Binder design against a bacterial MABP domain

The target is a bacterial MABP domain-containing protein.

Target sequence: MATPIQQLTNQVDDNPGPKYQPPWDFLPVDTNTGVGGKYIYIGYISGDSNPVTSINFVAYSQAQANPPSGWSWTGQDLKQGAGGKFIYMIWKNGEPGKQPISALQLLVTNQPSPPYIAGYEAINQDLNQGAGGPYIWPYYSTTVQMQAKAEAILVKE

Starting binder: NDEALKQLLKNLIVQALWYYGHPGSEEAKAFLNAVMKIPLDEDEDVLIKKIIEEFKKATGKKFTKEEIEQLTEAIKEALDVIKELQQ

Computed backbone of the complex, before any changes:
Amino acid sequence: MATPIQQLTNQVDDNPGPKYQPPWDFLPVDTNTGVGGKYIYIGYISGDSNPVTSINFVAYSQAQANPPSGWSWTGQDLKQGAGGKFIYMIWKNGEPGKQPISALQLLVTNQPSPPYIAGYEAINQDLNQGAGGPYIWPYYSTTVQMQAKAEAILVKE
Amino acid sequence: NDEALKQLLKNLIVQALWYYGHPGSEEAKAFLNAVMKIPLDEDEDVLIKKIIEEFKKATGKKFTKEEIEQLTEAIKEALDVIKELQQ
Repeated sequence: MATPIQQLTNQVDDNPGPKYQPPWDFLPVDTNTGVGGKYIYIGYISGDSNPVTSINFVAYSQAQANPPSGWSWTGQDLKQGAGGKFIYMIWKNGEPGKQPISALQLLVTNQPSPPYIAGYEAINQDLNQGAGGPYIWPYYSTTVQMQAKAEAILVKE
Repeated sequence: NDEALKQLLKNLIVQALWYYGHPGSEEAKAFLNAVMKIPLDEDEDVLIKKIIEEFKKATGKKFTKEEIEQLTEAIKEALDVIKELQQ
């Protein structure tokens, strides 16, 4: 059984990252890849106490003050400081009857539609929409495990 | 497809390794380009050794035997994910 993702966050910085910020692990892709602006990363904690069961990305022509009803978010525009749409990561935890999400990935590609990856479901929202850079396609999985991090090294140091 | 799997491998390798040492921007590009050129059907032990050697070059760091063992396991885990998805 793959360990679920239980929490999501963002890291925002003027400099390239992601920067070490325990207890979070971060996806290595800046959501502003190729288009300027802030360096923005998606972070997560794996665990099964309150599993994430839905993840989506939604784009708007204007900044939003609240997530769509019933969804959680950080409120972080993934395009902050770049052009294009205002794009937000949103999620839900603990939905009855839904498989927990165990992995999330962002792929930077030249392809105008998300390429197929076995074990993953593509989310058909380019995170660079309207910004003129490469395509950035999000994916989630309910079967693939996020990699174990080197937590033991942190304890020793 | 192969391109998507290679991009995923790149992500997994960065996530596994940058904790042990963060290369400068140009060295990181060179490292990732080298990783992207490695054939996915290469023997796993050979792949791991090649990736570690490129990472040593990119960071300029000396790693202890214990750190090399941890890097080996982290890279193996990333490669095992890719192998599972190729089925």

All structures here are computer models, and every effect on binding is predicted from them rather than measured.

1. Q: What does Q15K do in the binder's first helix? A: The mutant is predicted to bind much more weakly than the starting design, which remains the baseline. Gln15 hydrogen-bonds to target Tyr44, whereas with lysine no reliable binding mode emerges. A neutral amide can both donate and accept hydrogen bonds, and a longer, charged donor may be a poor substitute.

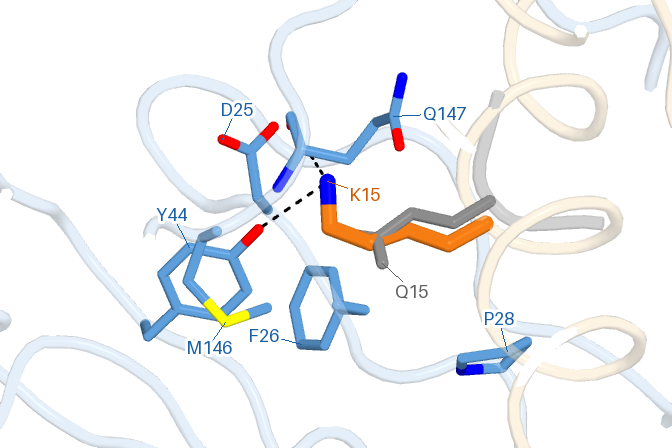
Q15K near target Asp25, Pro28 and Tyr44, with the old side chain gray, the new one orange and target residues blue. Throughout, dashed lines are the polar contacts of just the one model drawn; a bond that most other predictions lack is treated as absent in the text.

2. Q: How does A16K/G21L, in the same helix, fare? A: Predicted binding is improved, and this becomes the baseline. Ala16 only grazes target Gln147, but lysine lies against Gln147 and Ala150 and hydrogen-bonds to the Ala148 backbone. Binder Gln15 also gains a bond to target Asp25. Position 21 makes no lasting contact either way, though leucine may steady the helix, so neither mutation can take sole credit.

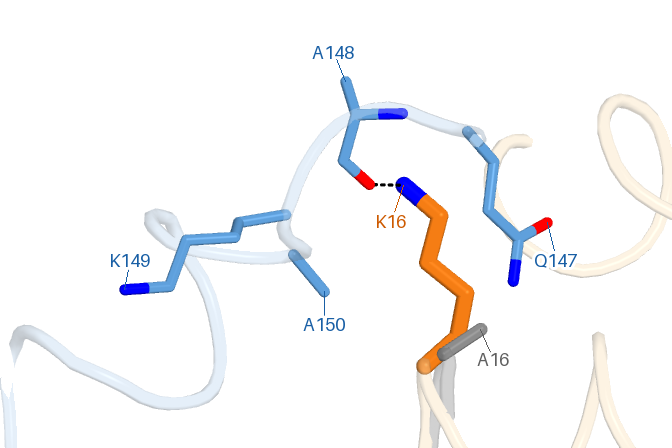
A16K beside target Gln147, Ala148, Lys149 and Ala150.

3. Q: What about the adjacent pair V14R/Q15L? A: Predicted binding is greatly reduced. In the baseline both binder residues rest on target Pro28, and Gln15 bonds to target Asp25 and Tyr44. The mutant cannot be placed with confidence. Leucine's side chain cannot form those bonds, and arginine may crowd the proline; either could be responsible.

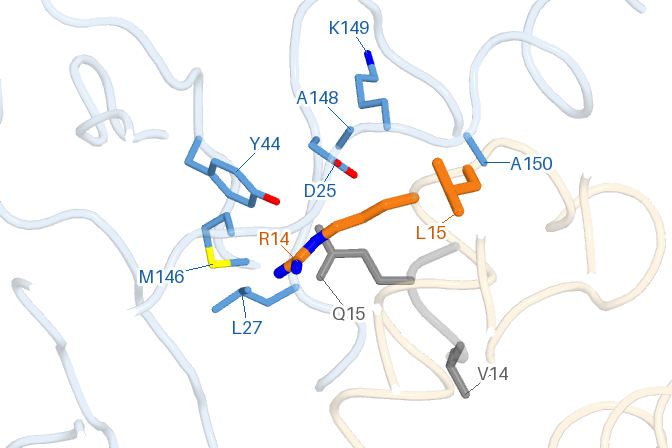
V14R/Q15L overlaid on the earlier pose, near target Asp25, Leu27 and Tyr44.

4. Q: What follows from S25G/A28F, in the next loop and the second helix? A: This mutant is predicted to bind much more tightly and is carried forward. Neither old residue touches the target consistently. Now Phe28 packs against target Pro16, Gly17, Pro18 and Pro28, while Gly25 brushes target Pro16 and Lys19. The binder shifts, bringing its Lys29 to target Pro16 and its Glu67 to target Leu154. Aromatic rings pack well on prolines, a plausible source of the gain, although glycine may also contribute.

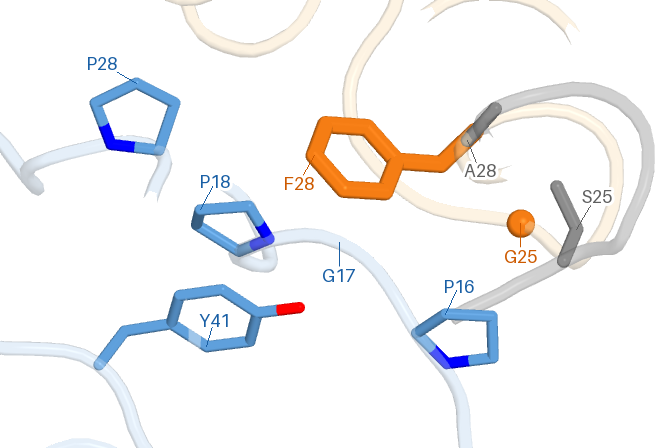
S25G/A28F with the old binder overlaid on the new pose, near target Pro16, Gly17, Pro18 and Pro28.

5. Q: How does K16Q/E67D, spanning the first and fourth helices, compare? A: Predicted binding is sharply reduced. Gln16 still bonds to the target backbone but no longer packs on Ala150. Asp67 gives up glutamate's packing on target Ile153 and Leu154 for a salt bridge with Lys156. The binder moves, and its Phe28 leaves target Pro16 and Gly17. The new polar contacts apparently fail to repay the lost packing.

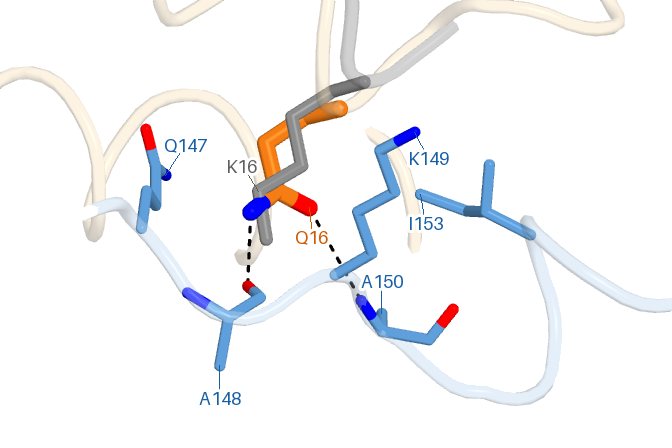
K16Q beside target Gln147, Ala148, Ala150 and Ile153.

6. Q: And K16L alone? A: It is predicted to bind far more weakly, and its position on the target is uncertain. Lysine offers a slender chain to target Gln147 and Ala150, plus an amine suited to backbone oxygens such as that of Ala148. Branched, nonpolar leucine probably fits this loop poorly.

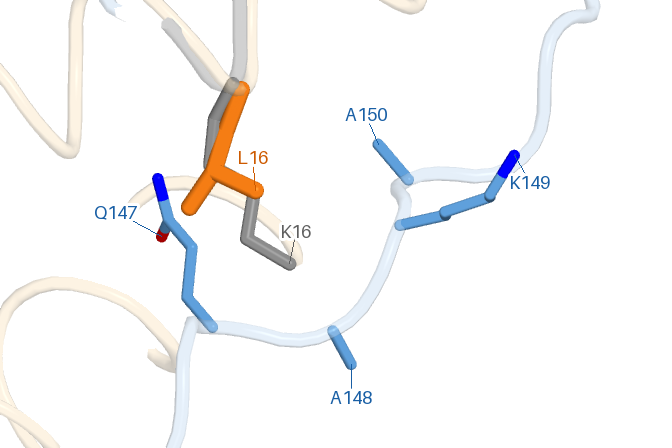
K16L overlaid on the earlier pose, beside target Gln147, Ala148 and Ala150.

7. Q: What happens with L12K/K61S? A: Predicted binding is much reduced. Binder Leu12 packs against target Gln147 and bonds to it through its own backbone, while Lys61 sits in a loop with no regular target contact. The mutant yields no dependable arrangement. Putting a charge in the interface at 12 is the likelier cause, but the pairing leaves this unproven.

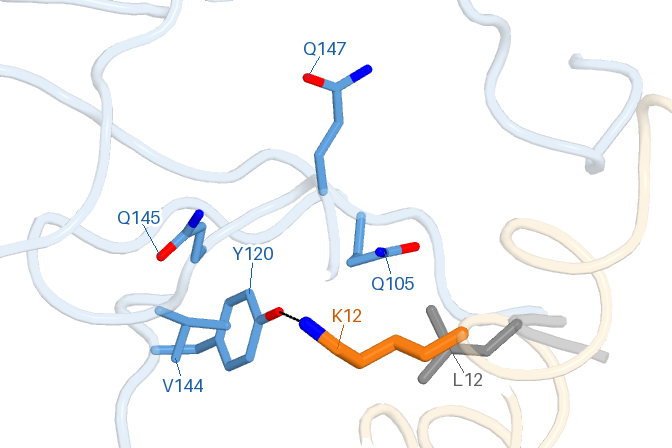
L12K near target Gln105, Tyr120, Val144 and Gln147.

8. Q: What is the effect of F28N? A: The mutant is predicted to bind much more weakly. Asparagine keeps none of phenylalanine's packing on target Pro16, Gly17, Pro18 and Pro28. The binder shifts, and its Tyr20, Lys29 and Glu67 lose contacts too. Because Gly25 is still present, this suggests that the ring itself helps hold the binder in place.

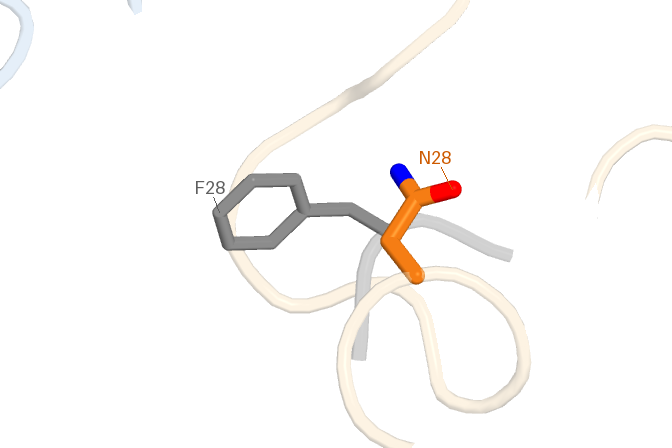
F28N with the old binder overlaid on the new pose and no target residue near enough to draw.

9. Q: How does K16A/F28A turn out? A: Predicted binding is heavily reduced. Both positions return to their starting residues. Ala16 makes only a backbone bond with target Ala150, Ala28 has no stable contact, and binder Lys29 leaves target Pro16. Methyl groups seem too short for these surfaces, though the two losses cannot be separated.

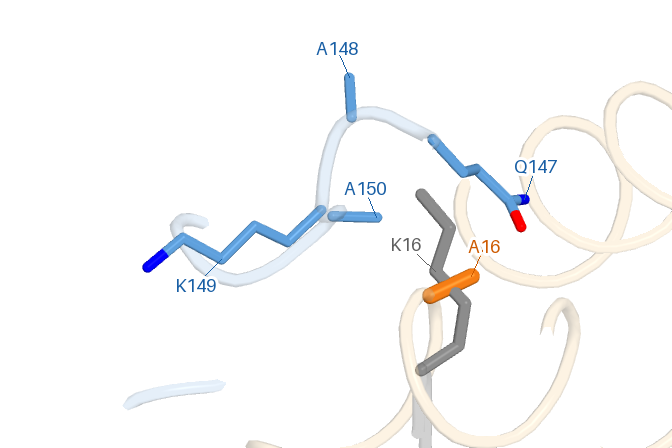
K16A beside target Gln147, Ala148, Lys149 and Ala150.

10. Q: What comes of replacing two lysines, K29L/K61I? A: The result is predicted to bind far more weakly. Leu29 still touches target Pro16 but loses lysine's packing and hydrogen bond with target Tyr39, while Ile61 merely skims target Lys156. Binder Phe28 also slips off Pro16. Lysine's reach and polar tip may matter at 29, but position 61 could share the blame.

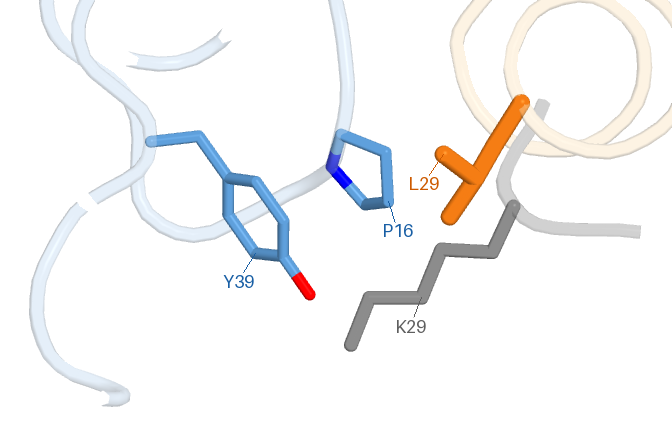
K29L near target Pro16 and Tyr39.

11. Q: Where does L12N/L21M leave the design? A: Predicted binding is reduced. Asn12 still packs on target Gln147 and adds a hydrogen bond to target Gln105, but the backbone bond to Gln147 is gone. Met21 touches target Leu154, as Leu21 does in the baseline. Nearby, binder Ala4 trades target Pro115 for Leu107. The contacts offer no clear explanation for the loss.

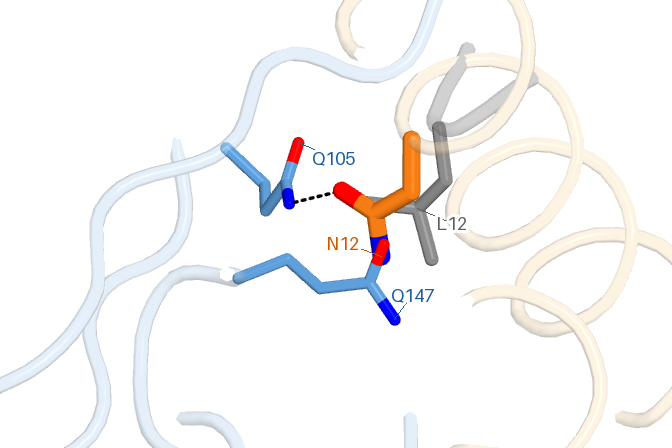
L12N near target Gln105 and Gln147.

12. Q: What does G25L do in the loop after the first helix? A: Predicted binding is greatly reduced, with no trustworthy placement of the binder. Gly25 lightly touches target Pro16 and Lys19. Leucine may be too bulky for that approach, or the loop may need a backbone shape that comes more easily to glycine.

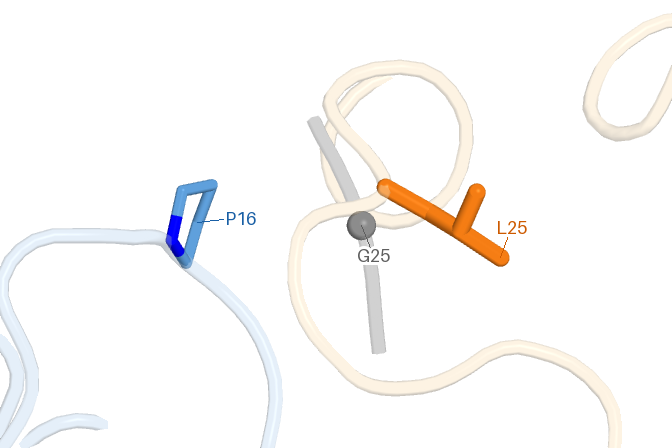
G25L overlaid on the earlier pose, near target Pro16.

13. Q: How does Y19N, in the first helix, perform? A: It is predicted to bind more tightly and becomes the baseline. Tyrosine packs on target Pro18, Tyr20, Asp25 and Phe26 and bonds to the backbone of Gln21 and Trp24. Asparagine instead hydrogen-bonds to target Asp25 and touches Lys149. Meanwhile binder Trp18 gains packing on target Lys19, Tyr20 and Phe26, so the smaller residue may be making room for its neighbor.

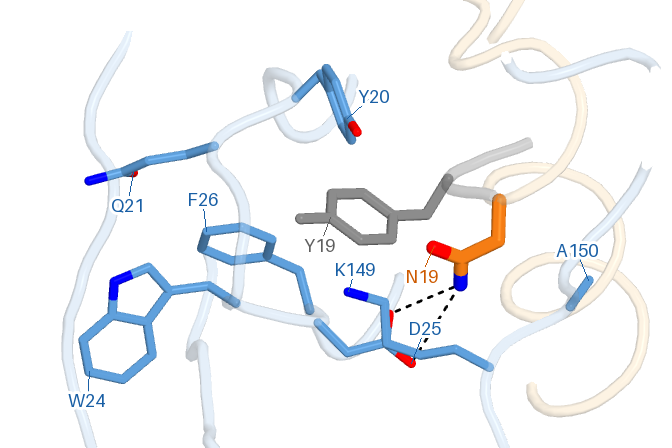
Y19N among target Tyr20, Asp25, Phe26 and Lys149.

14. Q: What about E67N in the fourth helix? A: Predicted binding is reduced by a wide margin. Glu67 rests on target Leu154, whereas Asn67 touches Ile153 instead. Binder Phe63 also leaves Leu154, and binder Trp18 loses target Phe26, despite new contacts from binder Gln7 to target Val108. As with aspartate, a shorter side chain may fail to support this edge of the interface.

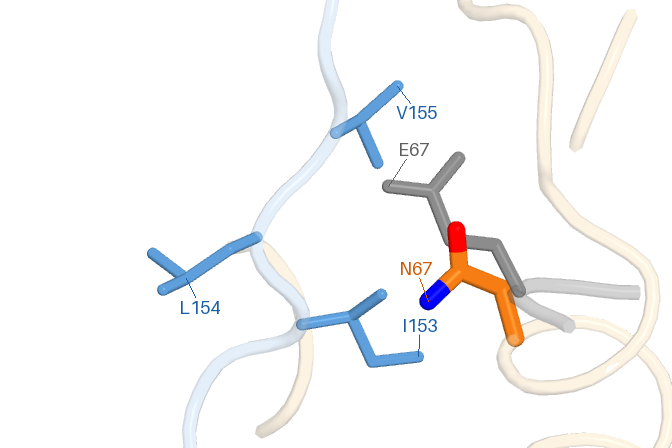
E67N near target Ile153, Leu154 and Val155.

15. Q: What happens with A4K/E67R? A: The mutant is predicted to bind much more weakly, and the model cannot settle where it sits. Binder Ala4 normally nestles against target Pro115 and Ile117, a nonpolar spot that may not accommodate lysine. Arg67 reverses the charge of the residue lying on target Leu154. Either mutation could be disruptive.

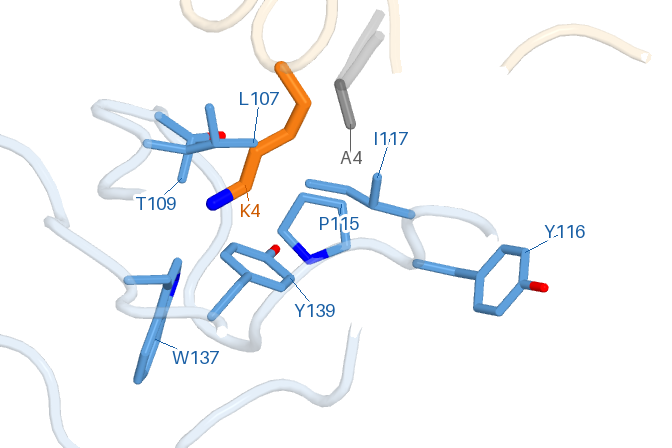
A4K overlaid on the earlier pose, near target Leu107, Pro115 and Ile117.

16. Q: How does W18L/F28V compare with the baseline? A: Predicted binding is steeply reduced. Trp18 bonds to the backbone of target Pro18 and covers Pro18, Lys19, Tyr20 and Phe26; leucine keeps only the Pro18 packing. Val28 reaches only target Gly17, and binder Gln15 loses its bond to target Asp25. Hydrophobic character alone seems insufficient here, where broad rings span more surface.

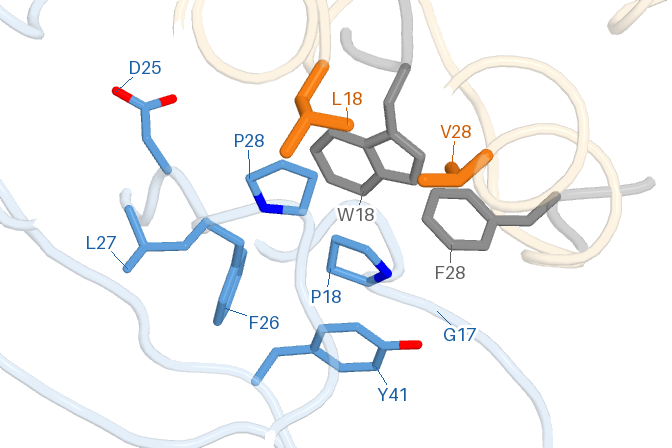
W18L/F28V near target Gly17, Pro18, Phe26 and Pro28.

17. Q: What does A4I/K29R bring? A: It is predicted to bind far more weakly, with no convincing docked arrangement. Ala4 sits against target Pro115 and Ile117, and Lys29 against target Pro16. Each mutation preserves the chemical class while adding bulk. Crowding at 4 would also fit the lysine result there, but neither substitution is tested alone.

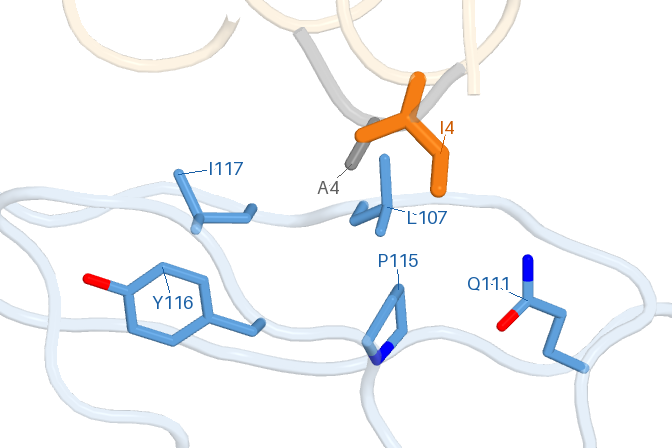
A4I overlaid on the earlier pose, near target Leu107, Pro115 and Ile117.

18. Q: What is the outcome of L8R/F28Y? A: Predicted binding is much reduced, and the complex has no reliable geometry. Binder Leu8 lies on target Gln105, where arginine would add length and charge. Tyrosine keeps the ring at 28 but brings a hydroxyl to the target's proline patch. Either may be at fault, so tyrosine's own effect remains unknown.

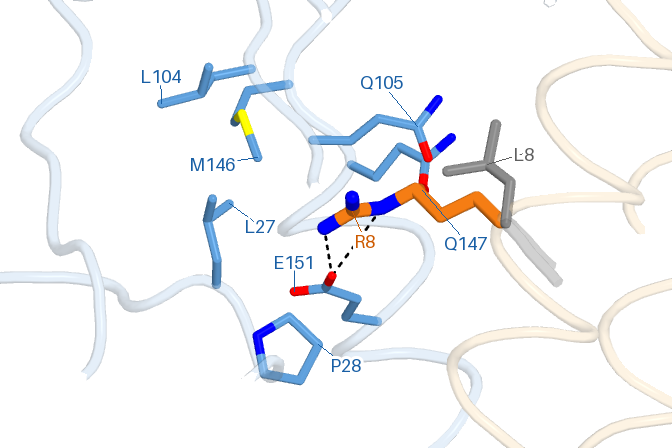
L8R overlaid on the earlier pose, near target Leu27, Gln105 and Gln147.

The best design overall is mutant 13, which carries A16K/Y19N/G21L/S25G/A28F. It has a confidently modelled interface and is predicted to bind much more tightly than the starting design.

Final binder: NDEALKQLLKNLIVQKLWNYLHPGGEEFKAFLNAVMKIPLDEDEDVLIKKIIEEFKKATGKKFTKEEIEQLTEAIKEALDVIKELQQ

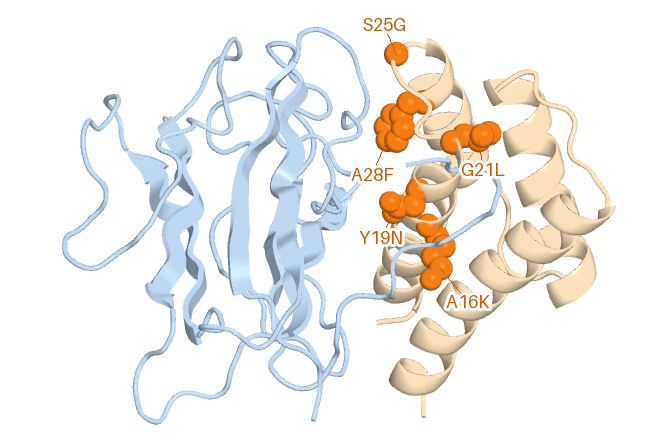
The final complex, with the target pale blue, the binder pale orange and side chains that differ from the start as orange spheres.

For this target, the predictions favor a binder whose first helix carries most of the interface, supported by an aromatic ring from the second. Binder Phe28 covers target Pro16, Gly17, Pro18 and Pro28, while binder Trp18 spreads over target Pro18, Lys19, Tyr20 and Phe26. The favored polar residues are amides at 15 and 19, both bonding to target Asp25 and the former also to Tyr44, and lysine at 16, reaching the backbone of target Ala148. Glycine suits position 25, close to target Pro16, and glutamate suits 67, against target Leu154.

With less certainty, since these positions change only in pairs, the predictions favor a small residue at 4, leucine at 8 and 12, valine at 14 and lysine at 29. They argue against shrinking the aromatic residues, adding bulk at 4 or 25, shortening 67, and placing positive charges at 4, 8, 12, 14 or 15. A new hydrogen bond or salt bridge is not enough by itself, so judge each mutation also by what happens to the contacts around it.